The target was a bacterial anti-sigma factor antagonist, with the sequence: MNFDVTEERGVILIILNGEMVGGPDATALSEKLHDLITDNKKKIMLDMSEVRWMNSSGLGILIGALNTIRKADGNLKLFGLTDKPRHLLKITQLDKVFDICQTKEEAIDQFV

The starting nanobody, numbered sequentially along its chain, was: QVQLQESGGGLVQAGGSLRLSCAASGTILSNFLNGWYRQAPGKEREFVATILNSGRTLYADSVKGRFTISRDNAKNTVYLQMNSLKPEDTAVYYCAVFDLGPRFRSYWGQGTQVTVSS

Folding the sequences together gives this model.
């Protein structure tokens, strides 16, 4: 898994590519999130539209991101969930813990 | 033959504490996502807390700051420490284990009753 970071209308967009299964990419994402928090960038959205598969280590990446951002009084939104990640979140009921939007524009608008 | 056995429920006064335990056999808890869920009479089962194989945790907003999930890998047991209990916490509490591999599987205990009196 790799990721790209950009900013749109005052909200940080992190675009995830590939499978969320853990490994070095989790470390890189965690380090990036800490850098963003240090730079007072606390409005963050994850684009998951190119993530076709996720396991428990991948869920750990999402939970780690949520915990990091919440500790800094920030907000994390997810959008573009595909079938496998959506199913995983639903059967664990973690879809009720994460702030999930349908589209990028919906996520940006909710940050106002 | 995965078996999950909850214990530690009971009757407690509001403001009190309880510690729930979930002992597992037929599986190794630290290989999977472990969670606590609860169901009050007439309501749907709801998420309470989870602990990942990495040890990372997540809580429902309604219990954050009051409940703590933990796991003792040597005893193959997951715990829920419940502090500052409220009548709204009254429910049957279930331990669950999720195998999130290619075939999603979940395993559930029989539940333990927690009753918080005002």
């Amino acid at each position: 898994m790799n990721f790209d970071v950009t900013e749109e209308r005052g909200v940080i967009l992190i675009i995830l590519n590939g499978e969320m299964v853990g490994g070095p990419d989790a470390t890189a994402l965690s380090e990036k999130l800490h850098d963003l928090i240090t730079d007072n960038k606390k409005k963050i959205m994850l684009d998951m539209s190119e993530v076709r598969w996720m396991n428990s280590s991948g869920l750990g990446i999402l939970i780690g991101a949520l915990n990091t951002i919440r500790k800094a009084d920030g907000n994390l939104k997810l959008f573009g969930l595909t079938d496998k990640p959506r199913h995983l979140l639903k059967i664990t009921q973690l879809d009720k813990v994460f702030d999930i939007c349908q589209t990028k524009e919906e996520a940006i608008d909710q940050f106002v | 033959q995965v078996q999950l056995q909850e214990s530690g429920g009971g009757l407690v006064q509001a403001g009190g504490s309880l510690r729930l335990s979930c002992a597992a056999s037929g599986t190794i808890l630290s290989n999977f996502l472990n969670g606590w869920y609860r169901q009050a009479p007439g309501k749907e089962r709801e998420f309470v807390a989870t602990i990942l194989n990495s040890g990372r945790t997540l809580y429902a907003d309604s219990v954050k700051g009051r409940f703590t999930i933990s796991r003792d890998n040597a005893k193959n047991t997951v715990y829920l420490q419940m502090n500052s209990l409220k009548p709204e916490d009254t429910a049957v509490y279930y331990c669950a284990v999720f195998d999130l591999g290619p075939r999603f599987r979940s395993y559930w205990g029989q539940g333990t009753q927690v009753t918080v009196s005002s």

All structures and binding outcomes described here came from computation, not experiment.

The first round changed the binder's leucine 52 to isoleucine and leucine 58 to valine, both in CDR2. Leu52 had touched the target's Leu59 and Ile63, and Leu58 its Ile63, Leu94 and Val97. Predicted binding afterward was about the same, so the starting design remained the incumbent. Ile52 met target Gly60 instead, while Val58 kept Ile63 and Val97, suggesting some tolerance for similar aliphatic side chains.

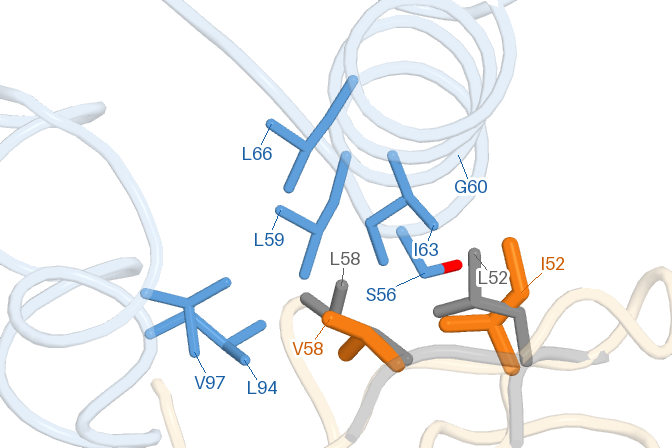
Leucine 52 to isoleucine and leucine 58 to valine, with old side chains gray, new ones orange, and target residues including Leu59, Ile63 and Val97 blue. In every panel, a dashed line is a polar contact in that particular model; the text goes by what most predictions agree on, which may be fewer bonds.

Round two changed leucine 33 to methionine in CDR1, where the leucine had only grazed target Leu59. The mutation was predicted to favor binding and was kept. Met33 lay against target Leu59 and Thr92, and its longer reach probably outweighed the loss of two framework backbone hydrogen bonds to target Gln93.

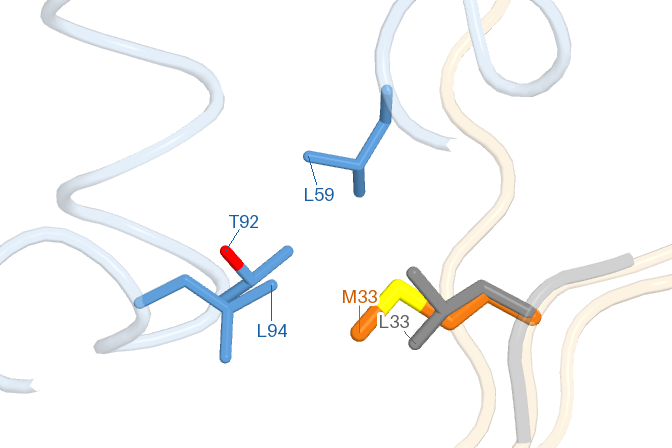
Leucine 33 to methionine, near target Leu59, Thr92 and Leu94.

Round three changed leucine 100 to tryptophan, replacing a CDR3 residue that rested on target Ser56, Leu88 and Thr92. Introducing it lowered predicted binding, and it was discarded. Trp100 kept those partners and added Asn55 and Leu59, but binder Glu44 lost its salt bridge to target Lys96. The bulky ring may have shifted how the nanobody sat.

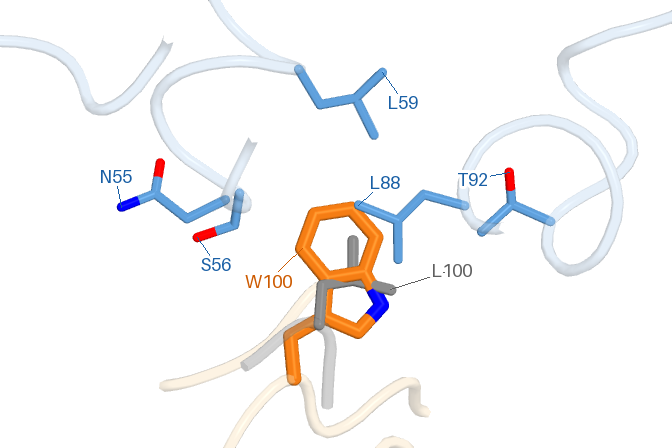
Leucine 100 to tryptophan, near target Asn55, Ser56 and Leu88.

Round four combined arginine 56 to leucine with tyrosine 59 to threonine in CDR2. Arg56 had hydrogen-bonded to the backbone of target Gly60 and touched Ile63 and Gly64, whereas binder Tyr59 scarcely reached target Arg70. Benchmarked against the incumbent, the variant ranked higher for predicted binding, and both mutations were carried forward. Leu56 covered target Gly60 and Ile63, Thr59 stayed peripheral, and binder Leu58 exchanged target Leu94 for Leu66. Leucine plausibly suited this nonpolar helical surface, although neither mutation was tested alone.

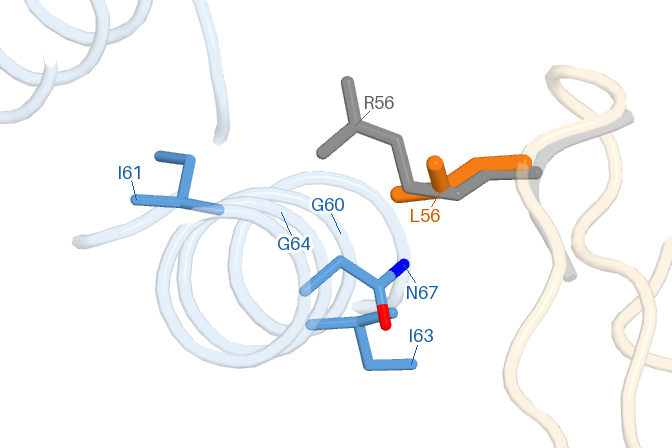
Arginine 56 to leucine, near target Gly60, Ile63 and Gly64.

Round five changed the binder's leucine 100 to proline, at the site touching target Ser56, Leu88 and Thr92. Modelled binding deteriorated sharply versus the incumbent, which stood. Pro100 reached only target Asn55 and Ser56, so it probably sacrificed hydrophobic packing and may also have constrained the loop.

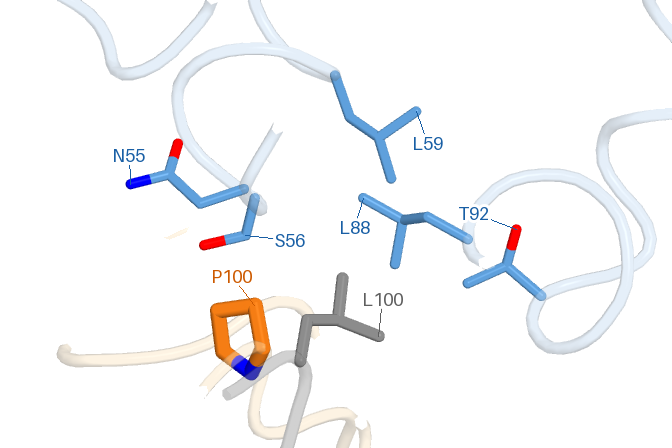
Leucine 100 to proline, near target Asn55, Ser56 and Leu88.

Round six paired leucine 58 to asparagine with proline 102 to aspartate in CDR3. Leu58 had contacted target Ile63 and Leu66, while Pro102 had brushed target Lys84. With both in place, the nanobody was predicted to bind far more loosely, and neither was kept. Asn58 retained only Ile63, and Asp102 found no lasting partner. A polar amide on a hydrophobic patch was a likely cost, though the aspartate could have contributed.

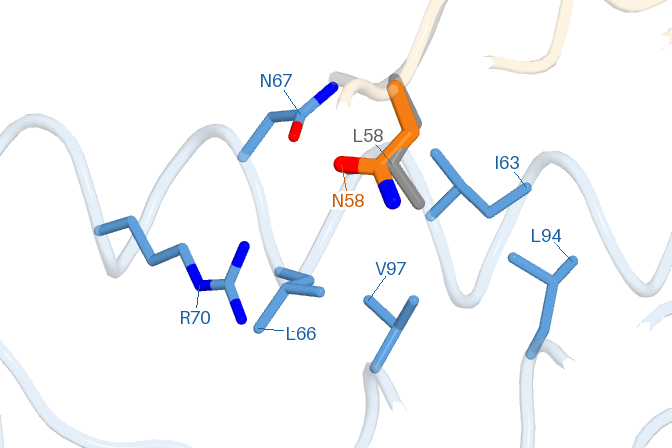
Leucine 58 to asparagine, near target Ile63, Leu66 and Asn67.

Round seven changed the binder's leucine 56 to glycine, where it lay over target Gly60 and Ile63. Predicted binding afterward was much weaker, and leucine stayed. Gly56 made no steady contact, which suggested that this stretch of helix needed a side chain to cover it.

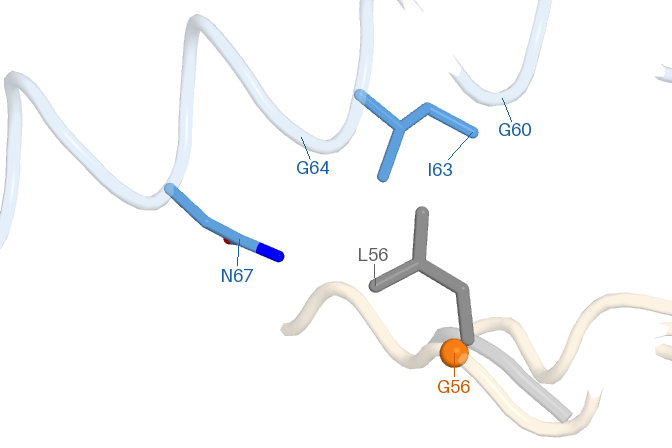
Leucine 56 to glycine, near target Gly60 and Ile63.

Round eight changed the binder's leucine 100 to tyrosine, at its contact with target Ser56, Leu88 and Thr92. The mutation was computed to be strongly unfavorable and was dropped. Tyr100 touched only target Asn55 and Ser56, and binder Phe104 lost target His87. The rigid ring apparently fitted poorly in leucine's place.

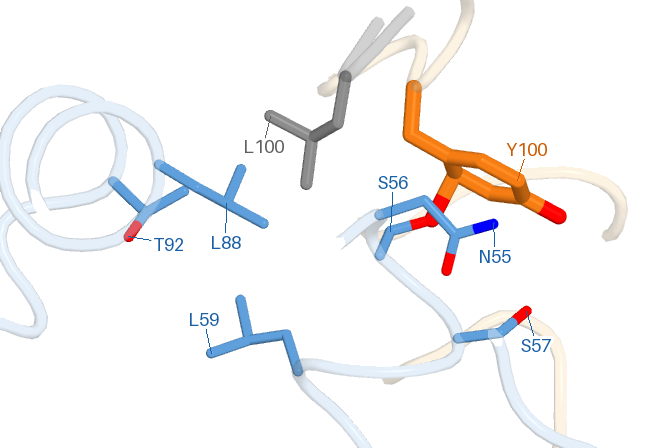
Leucine 100 to tyrosine, near target Asn55, Ser56 and Leu88.

Round nine changed phenylalanine 104 to tyrosine in CDR3, where the ring lay against target Lys84, His87, Leu88 and Ile91. Introducing the hydroxyl raised predicted binding, and this variant became the incumbent. Tyr104 kept those contacts, reached target Trp53 and hydrogen-bonded to the backbone of target Met54. These additions may have helped, but their appearance did not establish that they caused the gain.

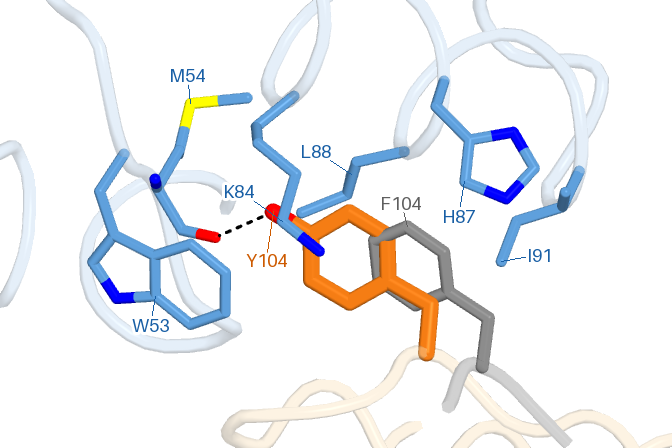
Phenylalanine 104 to tyrosine, near target Trp53, Met54 and His87.

Round ten changed the binder's leucine 52 to phenylalanine, where it met target Leu59 and Ile63. Against the incumbent, the variant ranked far lower for predicted binding and was rejected. Phe52 kept both partners and added Gly60, so the contacts did not explain the decline; crowding by the ring was one possibility.

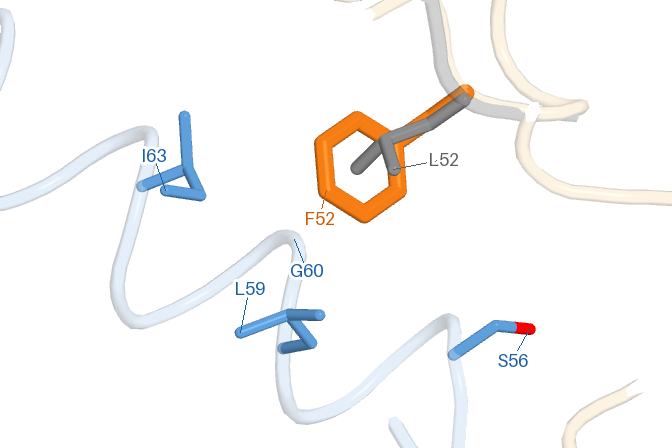
Leucine 52 to phenylalanine, near target Leu59, Gly60 and Ile63.

Round eleven changed the binder's leucine 58 to lysine, at its contact with target Ile63 and Leu66. Computed binding deteriorated greatly, leaving the incumbent in place. Lys58 kept Ile63 and hydrogen-bonded to target Asn67, but lost Leu66 and approached target Arg70. Repulsion between positive charges probably compounded the lost packing.

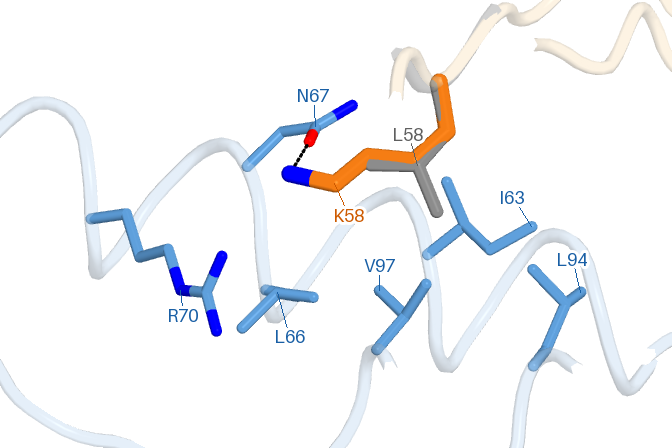
Leucine 58 to lysine, near target Leu66, Asn67 and Arg70.

Round twelve repeated leucine 100 to tyrosine, now in the binder carrying Tyr104, where Leu100 touched target Ser56 and Leu88. With this mutation, the nanobody was expected to bind much more loosely, so leucine remained. Tyr100 added target Asn55, Leu59 and Thr92, implying that fit mattered more here than breadth of contact.

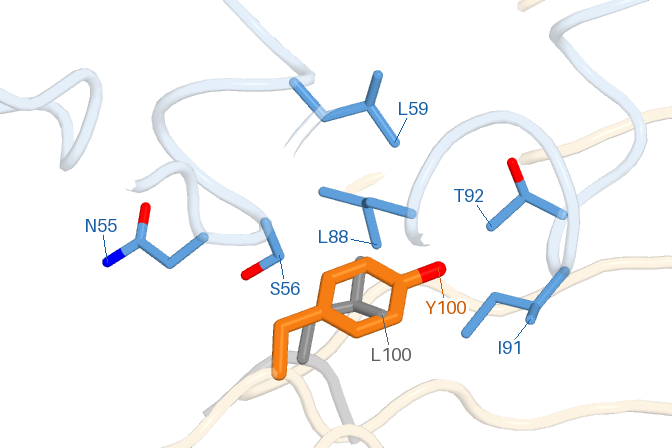
Leucine 100 to tyrosine, near target Leu59, Leu88 and Thr92.

Round thirteen changed the binder's tyrosine 104 to threonine. The tyrosine had spanned the target from Trp53 and Met54 to Lys84, His87, Leu88 and Ile91. Predicted binding afterward was essentially the same, and the incumbent stood. Thr104 touched His87 and Ile91 and hydrogen-bonded to the histidine, while binder Leu100 regained target Thr92, perhaps compensating for the missing ring.

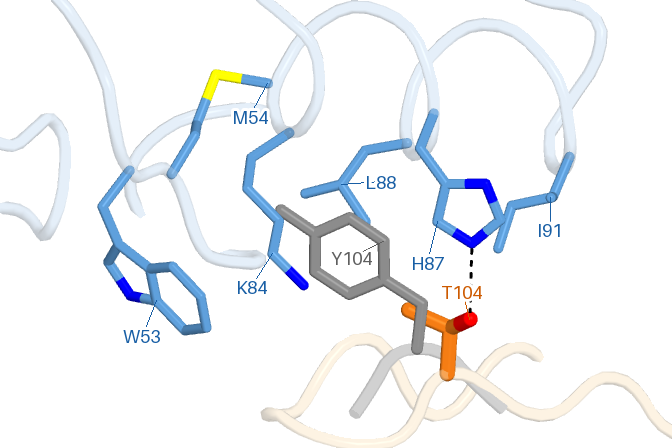
Tyrosine 104 to threonine, near target His87 and Ile91.

Round fourteen changed threonine 57 to isoleucine, at a CDR2 position whose backbone hydrogen-bonded to target Asn67. The mutation was roughly neutral for predicted binding and was not retained. Ile57 made the same bond, presumably because it did not depend on the side chain.

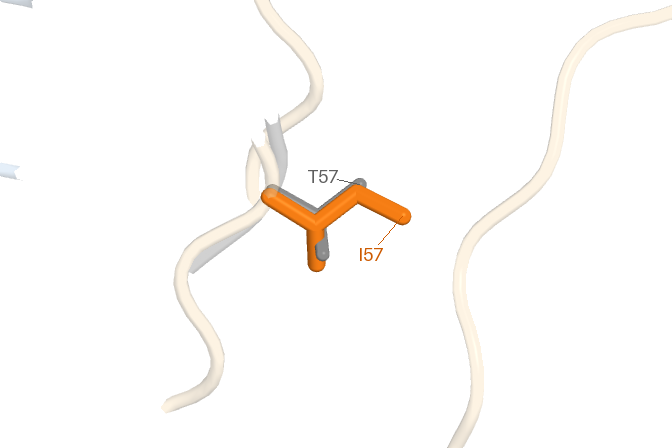
Threonine 57 to isoleucine, with no target residue near enough to draw.

Round fifteen combined the binder's leucine 56 to isoleucine and tyrosine 104 to valine. Leu56 had covered target Gly60 and Ile63, and Tyr104 had bridged the target's Trp53 loop and His87 helix. Introducing both left predicted binding largely intact, and the incumbent remained. Ile56 kept Ile63, and Val104 held target His87 and Ile91. Compensation may have come from binder Leu100 touching target Thr92 and a backbone hydrogen bond from binder Gly101 to target Lys84.

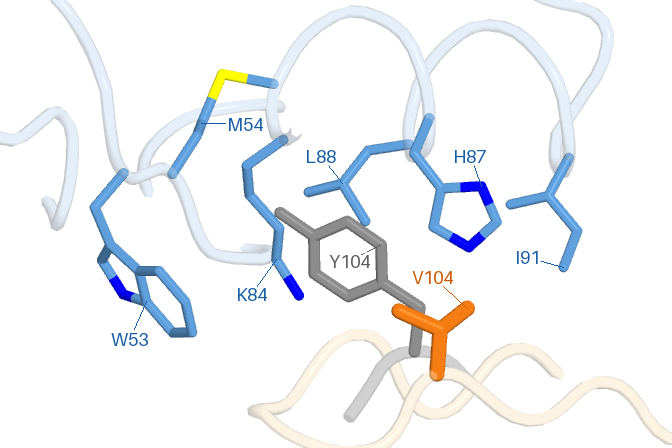
Tyrosine 104 to valine, near target Lys84, His87 and Ile91.

Round sixteen changed the binder's tyrosine 104 to methionine, replacing the same bridge between target loop and helix. The variant ranked about equally with the incumbent for predicted binding and did not displace it. Met104 touched only target His87 and Leu88, while binder Leu100 again recovered target Thr92. The hydrogen bond to target Met54 therefore appeared dispensable.

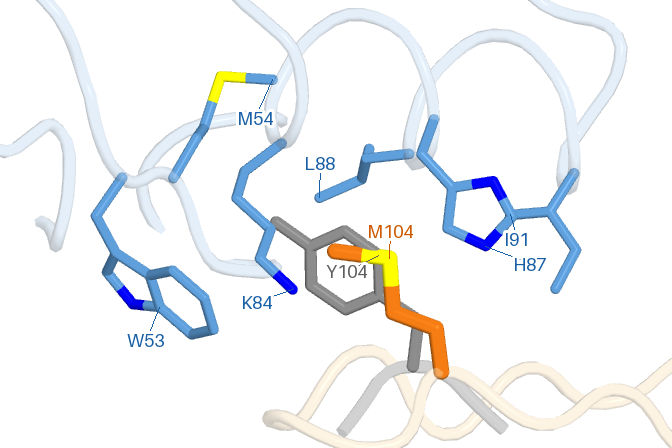
Tyrosine 104 to methionine, near target Met54, His87 and Leu88.

Round seventeen changed the binder's leucine 100 to isoleucine, where it rested on target Ser56 and Leu88. Modelled binding declined versus the incumbent, and leucine was retained. Ile100 kept both partners and added Asn55, so contacts alone gave no explanation; branching nearer the backbone may have fitted less well.

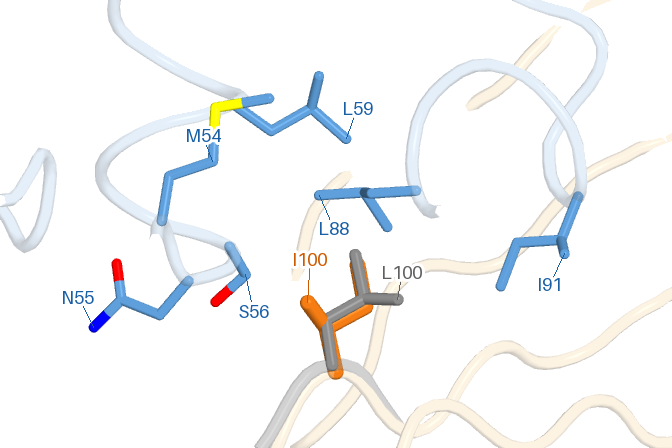
Leucine 100 to isoleucine, near target Asn55, Ser56 and Leu88.

The best design was thus that of round nine, which carried Met33, Leu56, Thr59 and Tyr104. It ranked far above the start for predicted binding, and its interface was modelled with confidence.

Its sequence was: QVQLQESGGGLVQAGGSLRLSCAASGTILSNFMNGWYRQAPGKEREFVATILNSGLTLTADSVKGRFTISRDNAKNTVYLQMNSLKPEDTAVYYCAVFDLGPRYRSYWGQGTQVTVSS

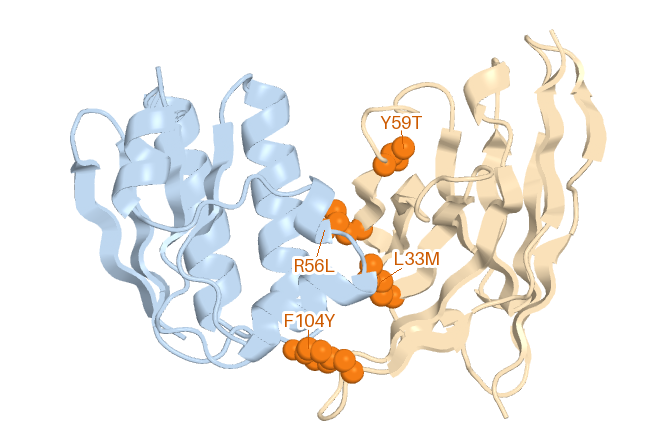
The whole final complex, with the target pale blue, the binder pale orange and side chains differing from the start as orange spheres.

Overall, the predictions favored nonpolar, nonaromatic side chains along the target helix bearing Leu59, Gly60, Ile63 and Leu66: methionine at binder position 33 and leucine at 52, 56 and 58, with isoleucine at 52 or 56 and valine at 58 tolerated in paired mutations. Binder position 100, facing target Ser56 and Leu88, preferred leucine to every replacement tried. Position 104 was more permissive, since tyrosine surpassed phenylalanine, yet threonine, methionine and, in a pair, valine did about as well as tyrosine, all touching target His87.

Around these positions, binder Tyr37 and Phe98 met target Thr92, binder Phe47 covered target Leu94 and Val97, and the backbone of binder position 57 bonded to target Asn67. Binder Glu44 and Asp61 formed salt bridges with target Lys96 and Arg70, respectively. Of these supporting positions, only 57 was varied. The predictions argued against an aromatic ring at binder position 52 or 100, proline or isoleucine at 100, glycine at 56, and a positive charge, or probably a polar amide, at 58.